Engineer: Which surface does this minibinder cover on PdxT, the pyridoxal 5'-phosphate synthase subunit from Mycolicibacterium smegmatis?

Target: TAHVGVLALQGDTREHLAALREAGAEASTVRRLSELAAVDALVIPGGESTAISHLLREFDLLEPLRARIAEGMPCYGSCAGMILLATEIADAGVPGRAAVPLKGIDMTVRRNAFGRQVDSFEGDIDFVGLDTPVHAVFIRAPWVERIGPDVEVLARADDHIVAVRQGPMFATAFHPEVTGDRRIHKLFVDSL

Starting binder: MSLKEELEIYINVMAVVDEDNADLQIVYDAARDFVKEKGEAVTLAEIIQFIKETFKEHGLDEQLKKLFLYNLANFEPVENYDELVLQ

In silico complex, binder last:
């Protein structure tokens, strides 16, 4: 049984924990180095990407997490988690306070890509590997602007890339945890 | 790291992140002082209650309060966090 951590620095972790457990994983929160060391895989929830970046640094988790990712630890990132898994972040914020990439997926992700005046929207999208559409909820969501040759596109919204996979790394621009549809968490857990 | 130390780090980081939100600065300043005064004896329940009182005292937005308190839930596993936050 895989032990999947949920990064618990900022944001609500409860729905991710429930979804992982329903998919057959053991799941626990991660805020400390010893907790990161104990997990087989990690989910990075949504939240504010600059806040999560700063907290990763202040809790001494940034470089250990990058190391685990570089070694191939499976990760799933939702919204801010997608931003952080990128190799490059467009519109990352003010120097010295900017979101910093974890470099798990060879992509450029644009923060707040749907504009400041569009806070949230939702809609059904086709998702590679699922037999019926996903009802995707986008909340100040990013999109992917560039992908490397090993990145697989899993979903698009309005011709923008909003879900990708590269090796053991998954990312979605939207929040599957808020609708109760557990299929994306199941795809991640089944890939472990 | 103790809960006091973790709260101090969180408050300081978030005060910078939310620098453009004057209402949140009021709350971060008050929370920082509360944690300093309580010292190592501080508990999650105490700071949650203090934050609720601070929002009430300053007439601050209820949705902002809910979001603030849900972020605090990450500091300890709380079986009935919705009960703590919503009361």
């Amino acid at each position: 049984t895989a032990h999947v951590g949920v990064l618990a620095l900022q944001g609500d972790t409860r729905e991710h924990l429930a979804a992982l457990r329903e998919a057959g994983a053991e799941a626990s929160t991660v805020r400390r180095l010893s907790e990161l060391a104990a997990v087989d895989a990690l989910v990075i929830p949504g939240g504010e990407s600059t806040a999560i970046s700063h907290l990763l640094r202040e809790f001494d988790l940034l470089e250990p997490l990058r190391a685990r990712i570089a070694e191939g630890m499976p990760c799933y990132g939702s919204c801010a988690g997608m931003i952080l898994l990128a190799t490059e972040i467009a519109d990352a914020g003010v120097p010295g306070r900017a979101a910093v990439p974890l470099k798990g997926i060879d992509m450029t992700v644009r923060r707040n890509a749907f504009g400041r005046q569009v806070d949230s929207f939702e809609g059904d999208i086709d998702f590679v590997g699922l037999d019926t559409p996903v009802h995707a909820v986008f909340i100040r969501a990013p999109w992917v602007e560039r992908i490397g040759p090993d990145v697989e596109v899993l979903a698009r919204a309005d011709d923008h890339i909003v879900a990708v996979r590269q090796g053991p790394m998954f990312a979605t621009a939207f929040h599957p945890e808020v609708t109760g549809d557990r299929r994306i968490h199941k795809l991640f857990v089944d890939s472990l | 790291m103790s809960l006091k130390e973790e709260l101090e780090i969180y408050i300081n980081v978030m005060a910078v992140v939310d620098e453009d939100n004057a209402d949140l600065q009021i709350v971060y300043d008050a929370a920082r002082d509360f944690v300093k005064e309580k010292g190592e004896a501080v508990t999650l329940a105490e700071i949650i209650q203090f934050i609720k009182e601070t929002f009430k005292e300053h007439g601050l937005d209820e949705q902002l309060k809910k979001l603030f308190l849900y972020n605090l839930a990450n500091f300890e596993p709380v079986e009935n966090y919705d009960e703590l936050v919503l009361q």

Analyst: It covers the target's Ala8 to Asp12 loop and a helical face including Ala51, Leu55 and Phe59, bordered by arginines. Every structure and outcome here is a prediction, with no binding measurements behind it. Each variant is compared with the template, the best design so far. Residues belong to the binder unless marked as the target's.

Engineer: Glu6 forms salt bridges with target Arg31 and Arg32, Ile9 touches target Glu58 and Phe59, and Asn74 hydrogen-bonds to target Gly11. Do p.Glu6Val, p.Ile9Leu and p.Asn74Arg weaken or strengthen the grip?

Analyst: They greatly weaken the predicted grip, leaving no reliable pose. Lost salt bridges or a bulky arginine against the target loop could contribute.

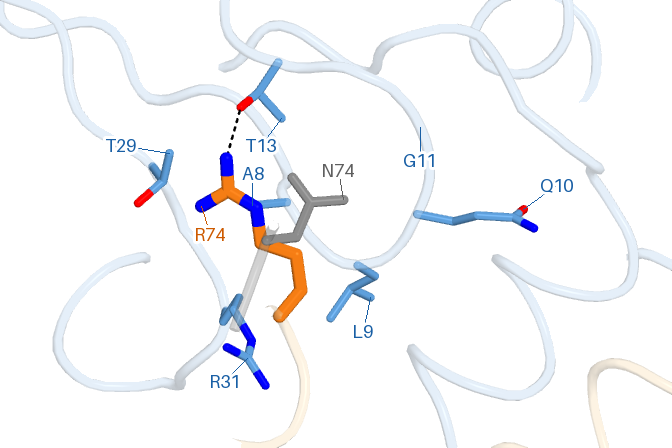
Here p.Asn74Arg appears by target Ala8, Gly11 and Arg31, with the old side chain gray, the new orange and the target blue. In every panel, a dashed line is a polar contact in that particular model; the text goes by what most predictions agree on, which may be fewer bonds.

Engineer: Met14 and Val17 both touch target Ala51. Which way do p.Met14Gly and p.Val17Ile, with p.Glu6Phe at the salt bridges, move binding?

Analyst: Sharply downward in the model, with no dependable placement. Glycine may remove packing and loosen the first helix, though its effect isn't isolated.

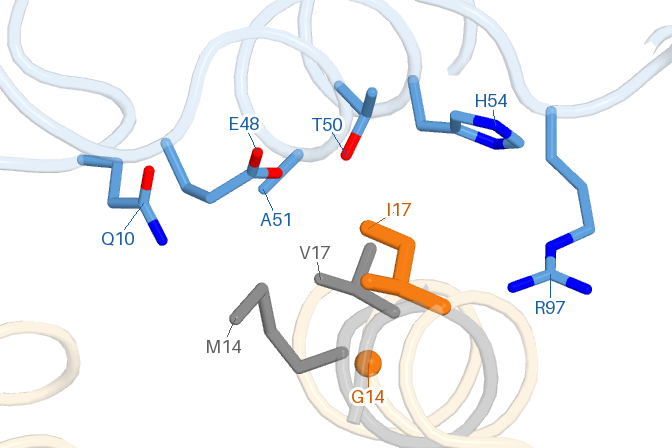
The p.Val17Ile and p.Met14Gly sites are shown with target Thr50, Ala51 and His54.

Engineer: What happens to affinity with p.Glu6Met, again replacing that acid, and p.Asp82Pro, where aspartate grazes target Arg14?

Analyst: Predicted affinity holds about steady, so the template stays. Pro82 still grazes, while Met6 lies against target Arg31, Arg32 and Phe59. That packing may offset the lost salt bridges.

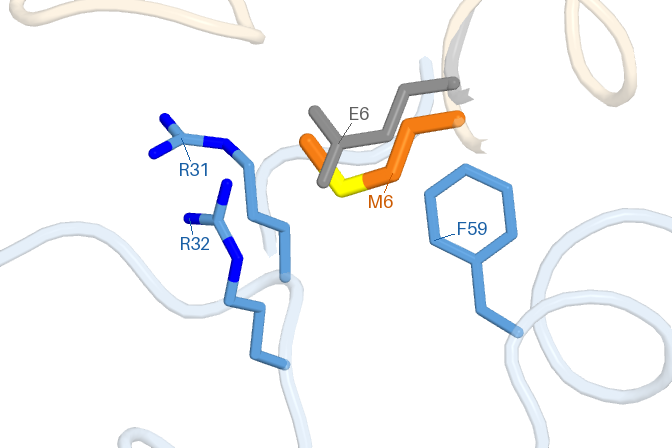
The p.Glu6Met site is shown with target Arg31, Arg32 and Phe59.

Engineer: Leu24 and Val78 lack steady target contacts, while Asn74 meets target Ala8, Gly11 and Arg31. Do p.Leu24Ala, p.Asn74Thr and p.Val78Pro make a poorer binder?

Analyst: No, a better predicted binder, and the new template. Thr74 hydrogen-bonds to the target backbone at Ala8, Leu9 and Gly11. Those bonds may help, though Ala24 and Pro78, still without contacts, could act through the fold.

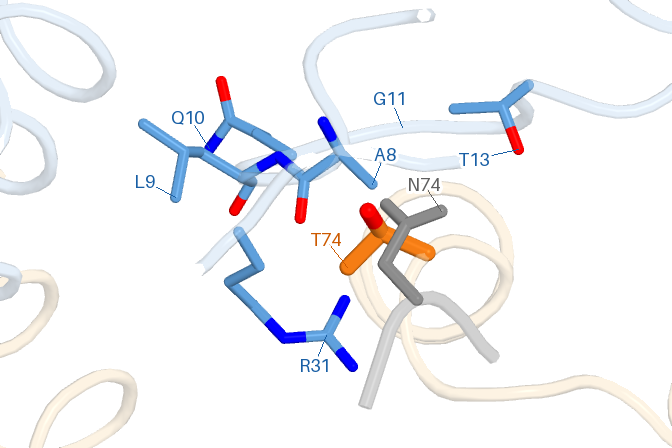
The p.Asn74Thr site appears with target Ala8, Leu9 and Gly11.

Engineer: Asp29 has no steady target partner, and Ala73 rests on target Asp12. What's the verdict on p.Asp29Ser with p.Ala73Gly?

Analyst: Unfavourable, with weaker predicted binding. Gly73 only brushes target Gly11 and Asp12. Losing the methyl group probably costs packing and helix stability.

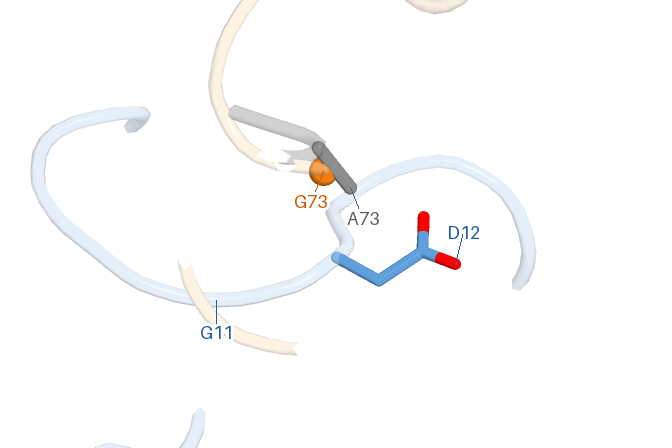
The p.Ala73Gly site appears with target Gly11 and Asp12.

Engineer: Glu19 forms a salt bridge with target Arg97, Phe75 touches target Arg31, and Tyr81 grazes target Arg14. Do p.Glu19Asn, p.Phe75Leu and p.Tyr81Arg tighten or loosen the grip?

Analyst: They loosen the modelled grip. Asn19 hydrogen-bonds to target Arg97, while Leu75 and Arg81 hardly reach the target. Losing both a charge pair and aromatic packing may explain it.

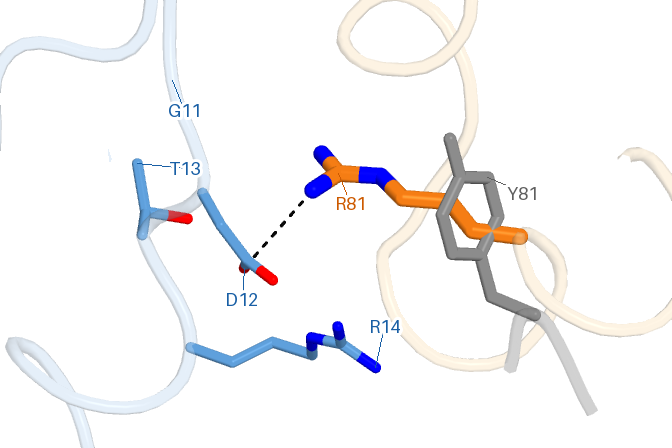
This view shows p.Tyr81Arg with target Gly11 through Arg14.

Engineer: Glu6 and Glu19 pair with target arginines, and Ile9 meets target Glu58 and Phe59. Where do p.Glu6Lys, p.Ile9Thr and p.Glu19Val take binding?

Analyst: Far downward in the prediction, without a trustworthy pose. Removing both acids and putting lysine beside arginines plausibly turns attraction into repulsion.

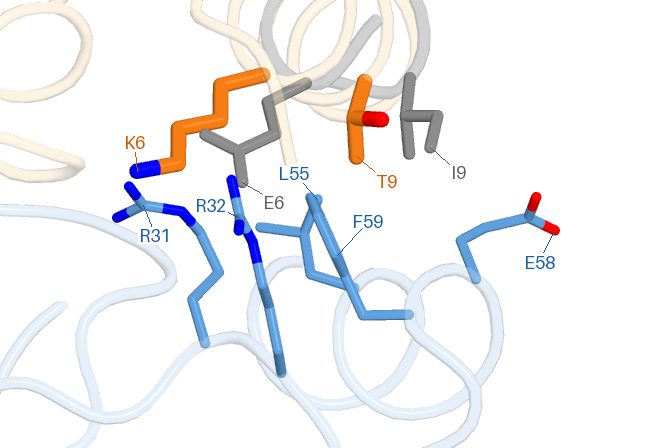
Overlaid on the template's pose, p.Glu6Lys and p.Ile9Thr appear with target Arg31, Arg32 and Phe59.

Engineer: Tyr10 rests on target Leu55, and Ala73 on target Asp12. How does affinity respond to p.Tyr10Phe with p.Ala73Thr?

Analyst: Computed affinity falls steeply. Phe10 touches target Gln10 and Leu55, but Thr73 loses steady contact and Thr74 loses its bonds to target Ala8 and Leu9. A branched residue at 73 may unseat this helix.

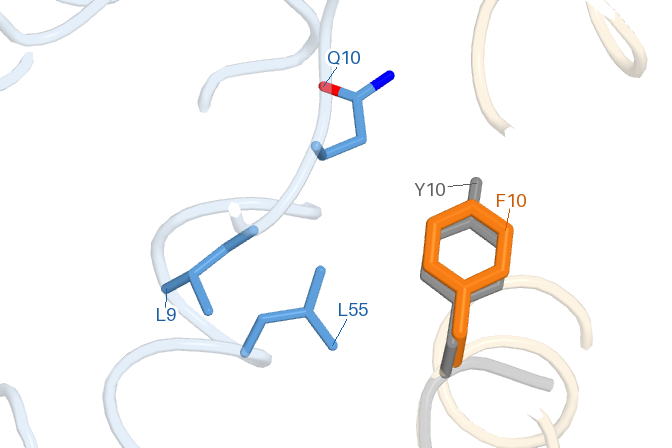
This view shows p.Tyr10Phe with target Leu9, Gln10 and Leu55.

Engineer: Val13 touches target Leu55, Val17 target Thr50 and Ala51, and Phe75 target Arg31. Is the p.Val13Ile, p.Val17Arg and p.Phe75Tyr variant a poorer binder?

Analyst: Yes, far poorer by prediction, with no convincing pose. Arg17 may be too large for that site and repelled by target Arg97.

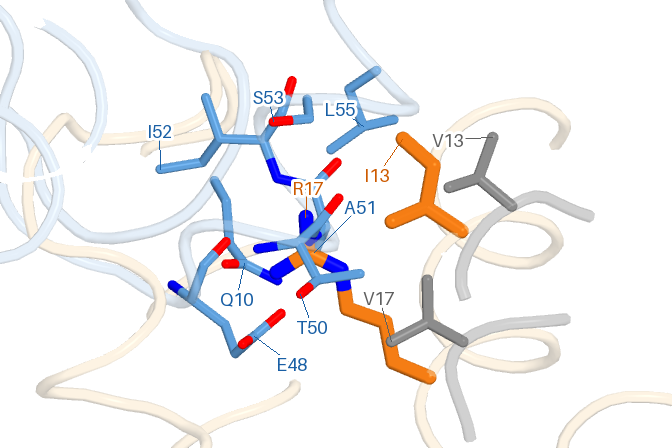
Overlaid on the template's pose, p.Val17Arg and p.Val13Ile appear with target Thr50, Ala51 and Leu55.

Engineer: For those same valines on the target's helical face, what's the verdict on p.Val13Lys with p.Val17Ser?

Analyst: Very unfavourable for predicted binding. The binder sits differently, with Lys13 pairing with target Asp12 and Ser17 skimming target Thr13. The original patch probably needs nonpolar partners.

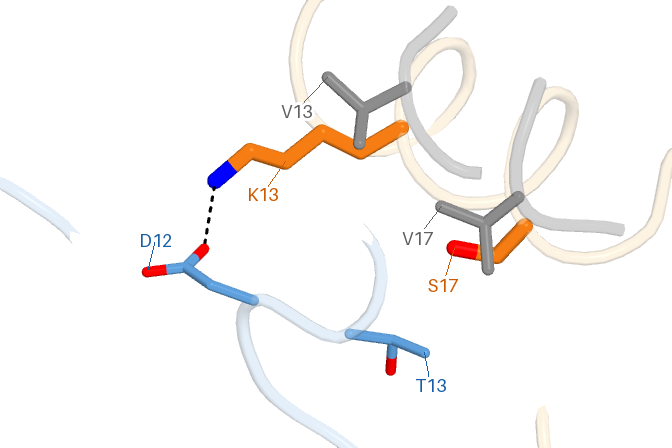
With the template overlaid on the variant's pose, p.Val17Ser and p.Val13Lys appear by target Asp12 and Thr13.

Engineer: Val16 touches target Arg97, Lys56 has no steady target contact, and Thr74 bonds to the target loop. Do p.Val16Glu, p.Lys56Glu and p.Thr74Asn weaken or strengthen the grip?

Analyst: They strengthen the predicted grip, and all enter the template. Glu16 forms a salt bridge with target Arg97, and the restored Asn74 bonds to target Gly11. Added negative charge plausibly suits this arginine-rich surface, though no substitution is isolated.

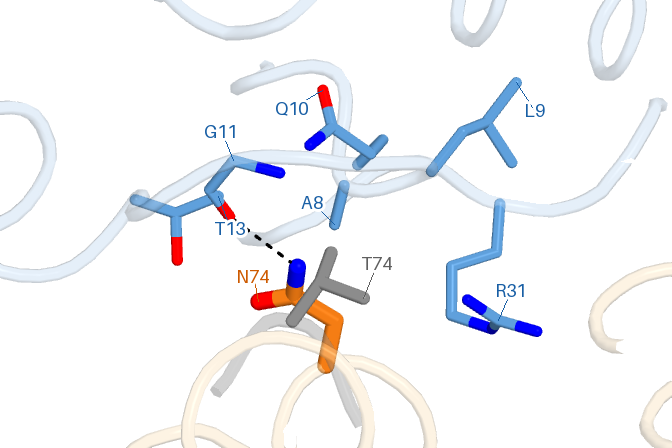
The p.Thr74Asn site is drawn with target Ala8, Gly11 and Thr13.

Engineer: Glu6 and Glu16 pair with target arginines, and Tyr10 meets target Leu55. In what direction do p.Glu6Gln, p.Tyr10Glu and p.Glu16Asp move binding?

Analyst: Steeply downward in the model, leaving the pose uncertain. A charge against leucine is probably costly, and the other substitutions may disrupt salt bridges.

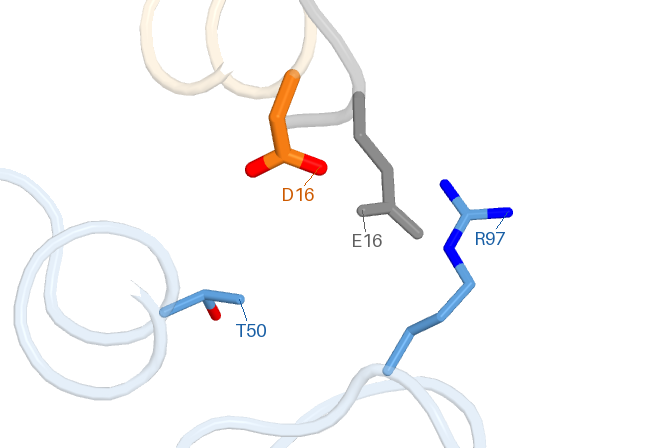
Overlaid on the template's pose, p.Glu16Asp appears with target Thr50 and Arg97.

Engineer: Asn71 bonds to the backbone of target Gly11, and Phe75 touches target Arg31. What happens to affinity with p.Asn71Tyr and p.Phe75Tyr?

Analyst: Predicted affinity rises, and both join the template. Tyr71 lies against target Leu9 and Leu55, Tyr75 only grazes target Arg31, and Tyr10 gains a hydrogen bond to target Gln10. Covering the leucines with a ring may help, but the substitutions' effects aren't separated.

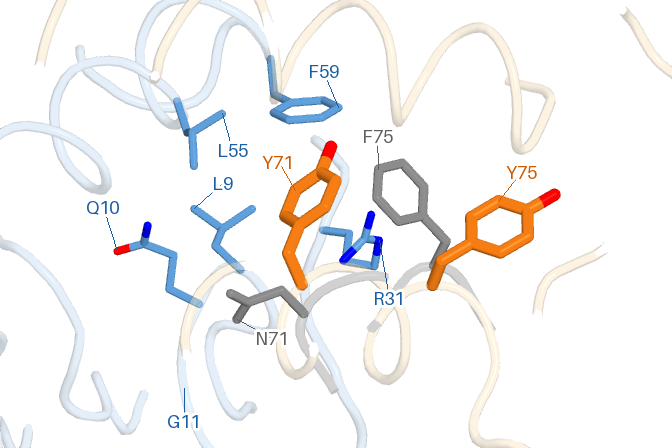
The p.Asn71Tyr and p.Phe75Tyr sites are drawn with target Leu9, Arg31 and Leu55.

Engineer: Lys36, Leu64 and Pro78 make no lasting target contact. Do p.Lys36Glu, p.Leu64Glu and p.Pro78Val give a poorer binder?

Analyst: No, a roughly equivalent one by prediction, so the template stands. The new residues don't engage the target either, suggesting that extra acids do little without partners.

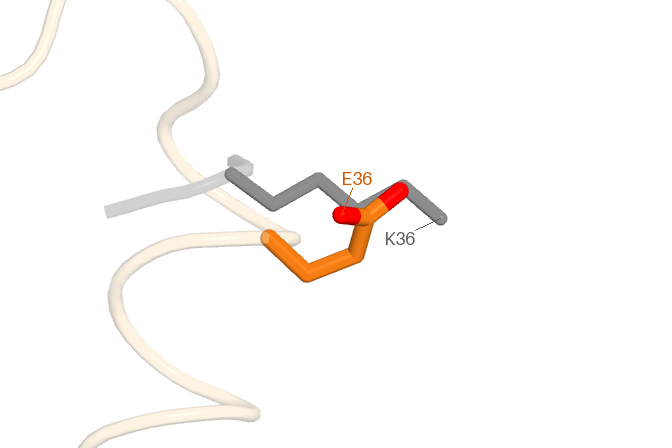
The p.Lys36Glu site has no target residue near enough to draw.

Engineer: Val17 sits against target Thr50 and Ala51, and Asp61 pairs with target Arg140. What's the verdict on p.Val17Ile with p.Asp61Leu?

Analyst: Unfavourable, with much weaker computed binding. Ile17 keeps both partners, but Leu61 loses the salt bridge and Tyr10 leaves target Gln10. The missing charge pair is a plausible cause, as is crowding by isoleucine.

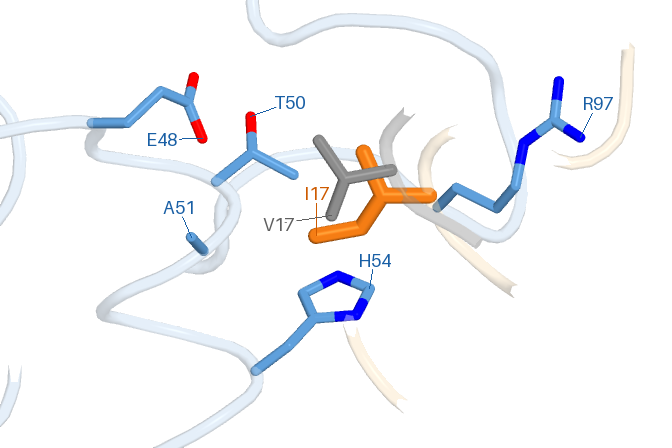
This view shows p.Val17Ile with target Thr50, Ala51 and His54.

Engineer: Ile9 touches target Glu58, and Asn74 now hydrogen-bonds to target Leu9, Gly11 and Thr13. Do p.Ile9Thr and p.Asn74Ser strengthen or weaken the grip?

Analyst: They weaken the expected grip greatly. Thr9 touches target Glu58 and Phe59, while Ser74 meets target Ala8, Gln10 and Arg31 without asparagine's bonds. Serine may be unable to replace that network.

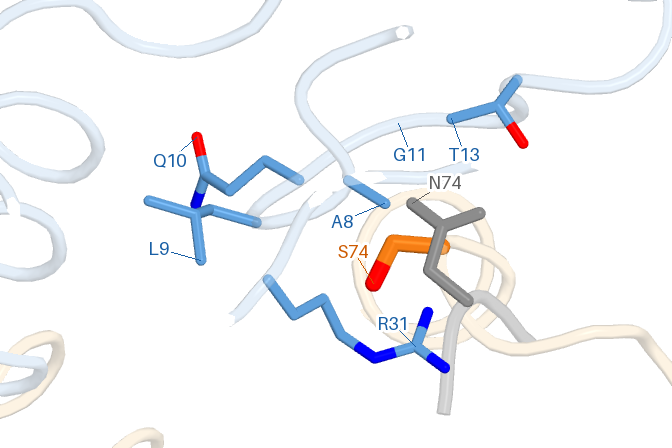
This view shows p.Asn74Ser with target Leu9, Gly11 and Thr13.

Engineer: With Tyr71 covering the target leucines and Asn74 bonding to the target loop, which way do p.Tyr71Val and p.Asn74Gln move binding?

Analyst: Far downward, as modelled. Both new residues touch target Gln10, and Gln74 keeps only the bond to target Gly11. Valine seems too short to cover the leucines, and glutamine too long for asparagine's bonding geometry.

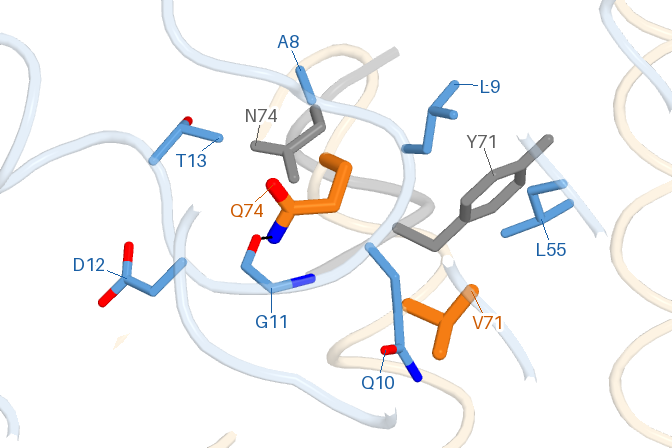
The p.Asn74Gln and p.Tyr71Val sites appear with target Leu9, Gln10, Gly11 and Leu55.

Engineer: Which design is best overall?

Analyst: The one carrying p.Val16Glu, p.Leu24Ala, p.Lys56Glu, p.Asn71Tyr, p.Phe75Tyr and p.Val78Pro. It is predicted to bind far better than the start, with a confidently modelled interface.

Final binder: MSLKEELEIYINVMAEVDEDNADAQIVYDAARDFVKEKGEAVTLAEIIQFIKETFEEHGLDEQLKKLFLYYLANYEPPENYDELVLQ

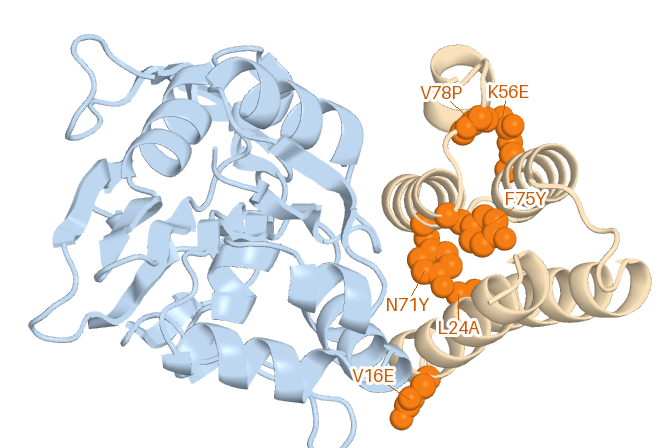
The final complex shows the target in pale blue, the binder in pale orange and side chains differing from the start as orange spheres.

Engineer: What does this target want from a binder?

Analyst: The predictions favor nonpolar packing from Ile9, Tyr10, Val13, Met14 and Val17 on the target's helical face, with an aromatic ring at 71 over target Leu9 and Leu55. Along the target loop, they favor alanine at 73 and asparagine or threonine at 74 for backbone hydrogen bonds. Around that core, they favor acids facing arginines: Glu6 by target Arg31 and Arg32, Glu16 and Glu19 by target Arg97, and Asp61 by target Arg140. Methionine also seems tolerated at 6.

They argue against glycine in the contacting helices, charged or small polar residues in the nonpolar patch, positive charges beside target arginines, and serine, glutamine or arginine at 74. Because the substitutions come in groups, each preference remains an inference.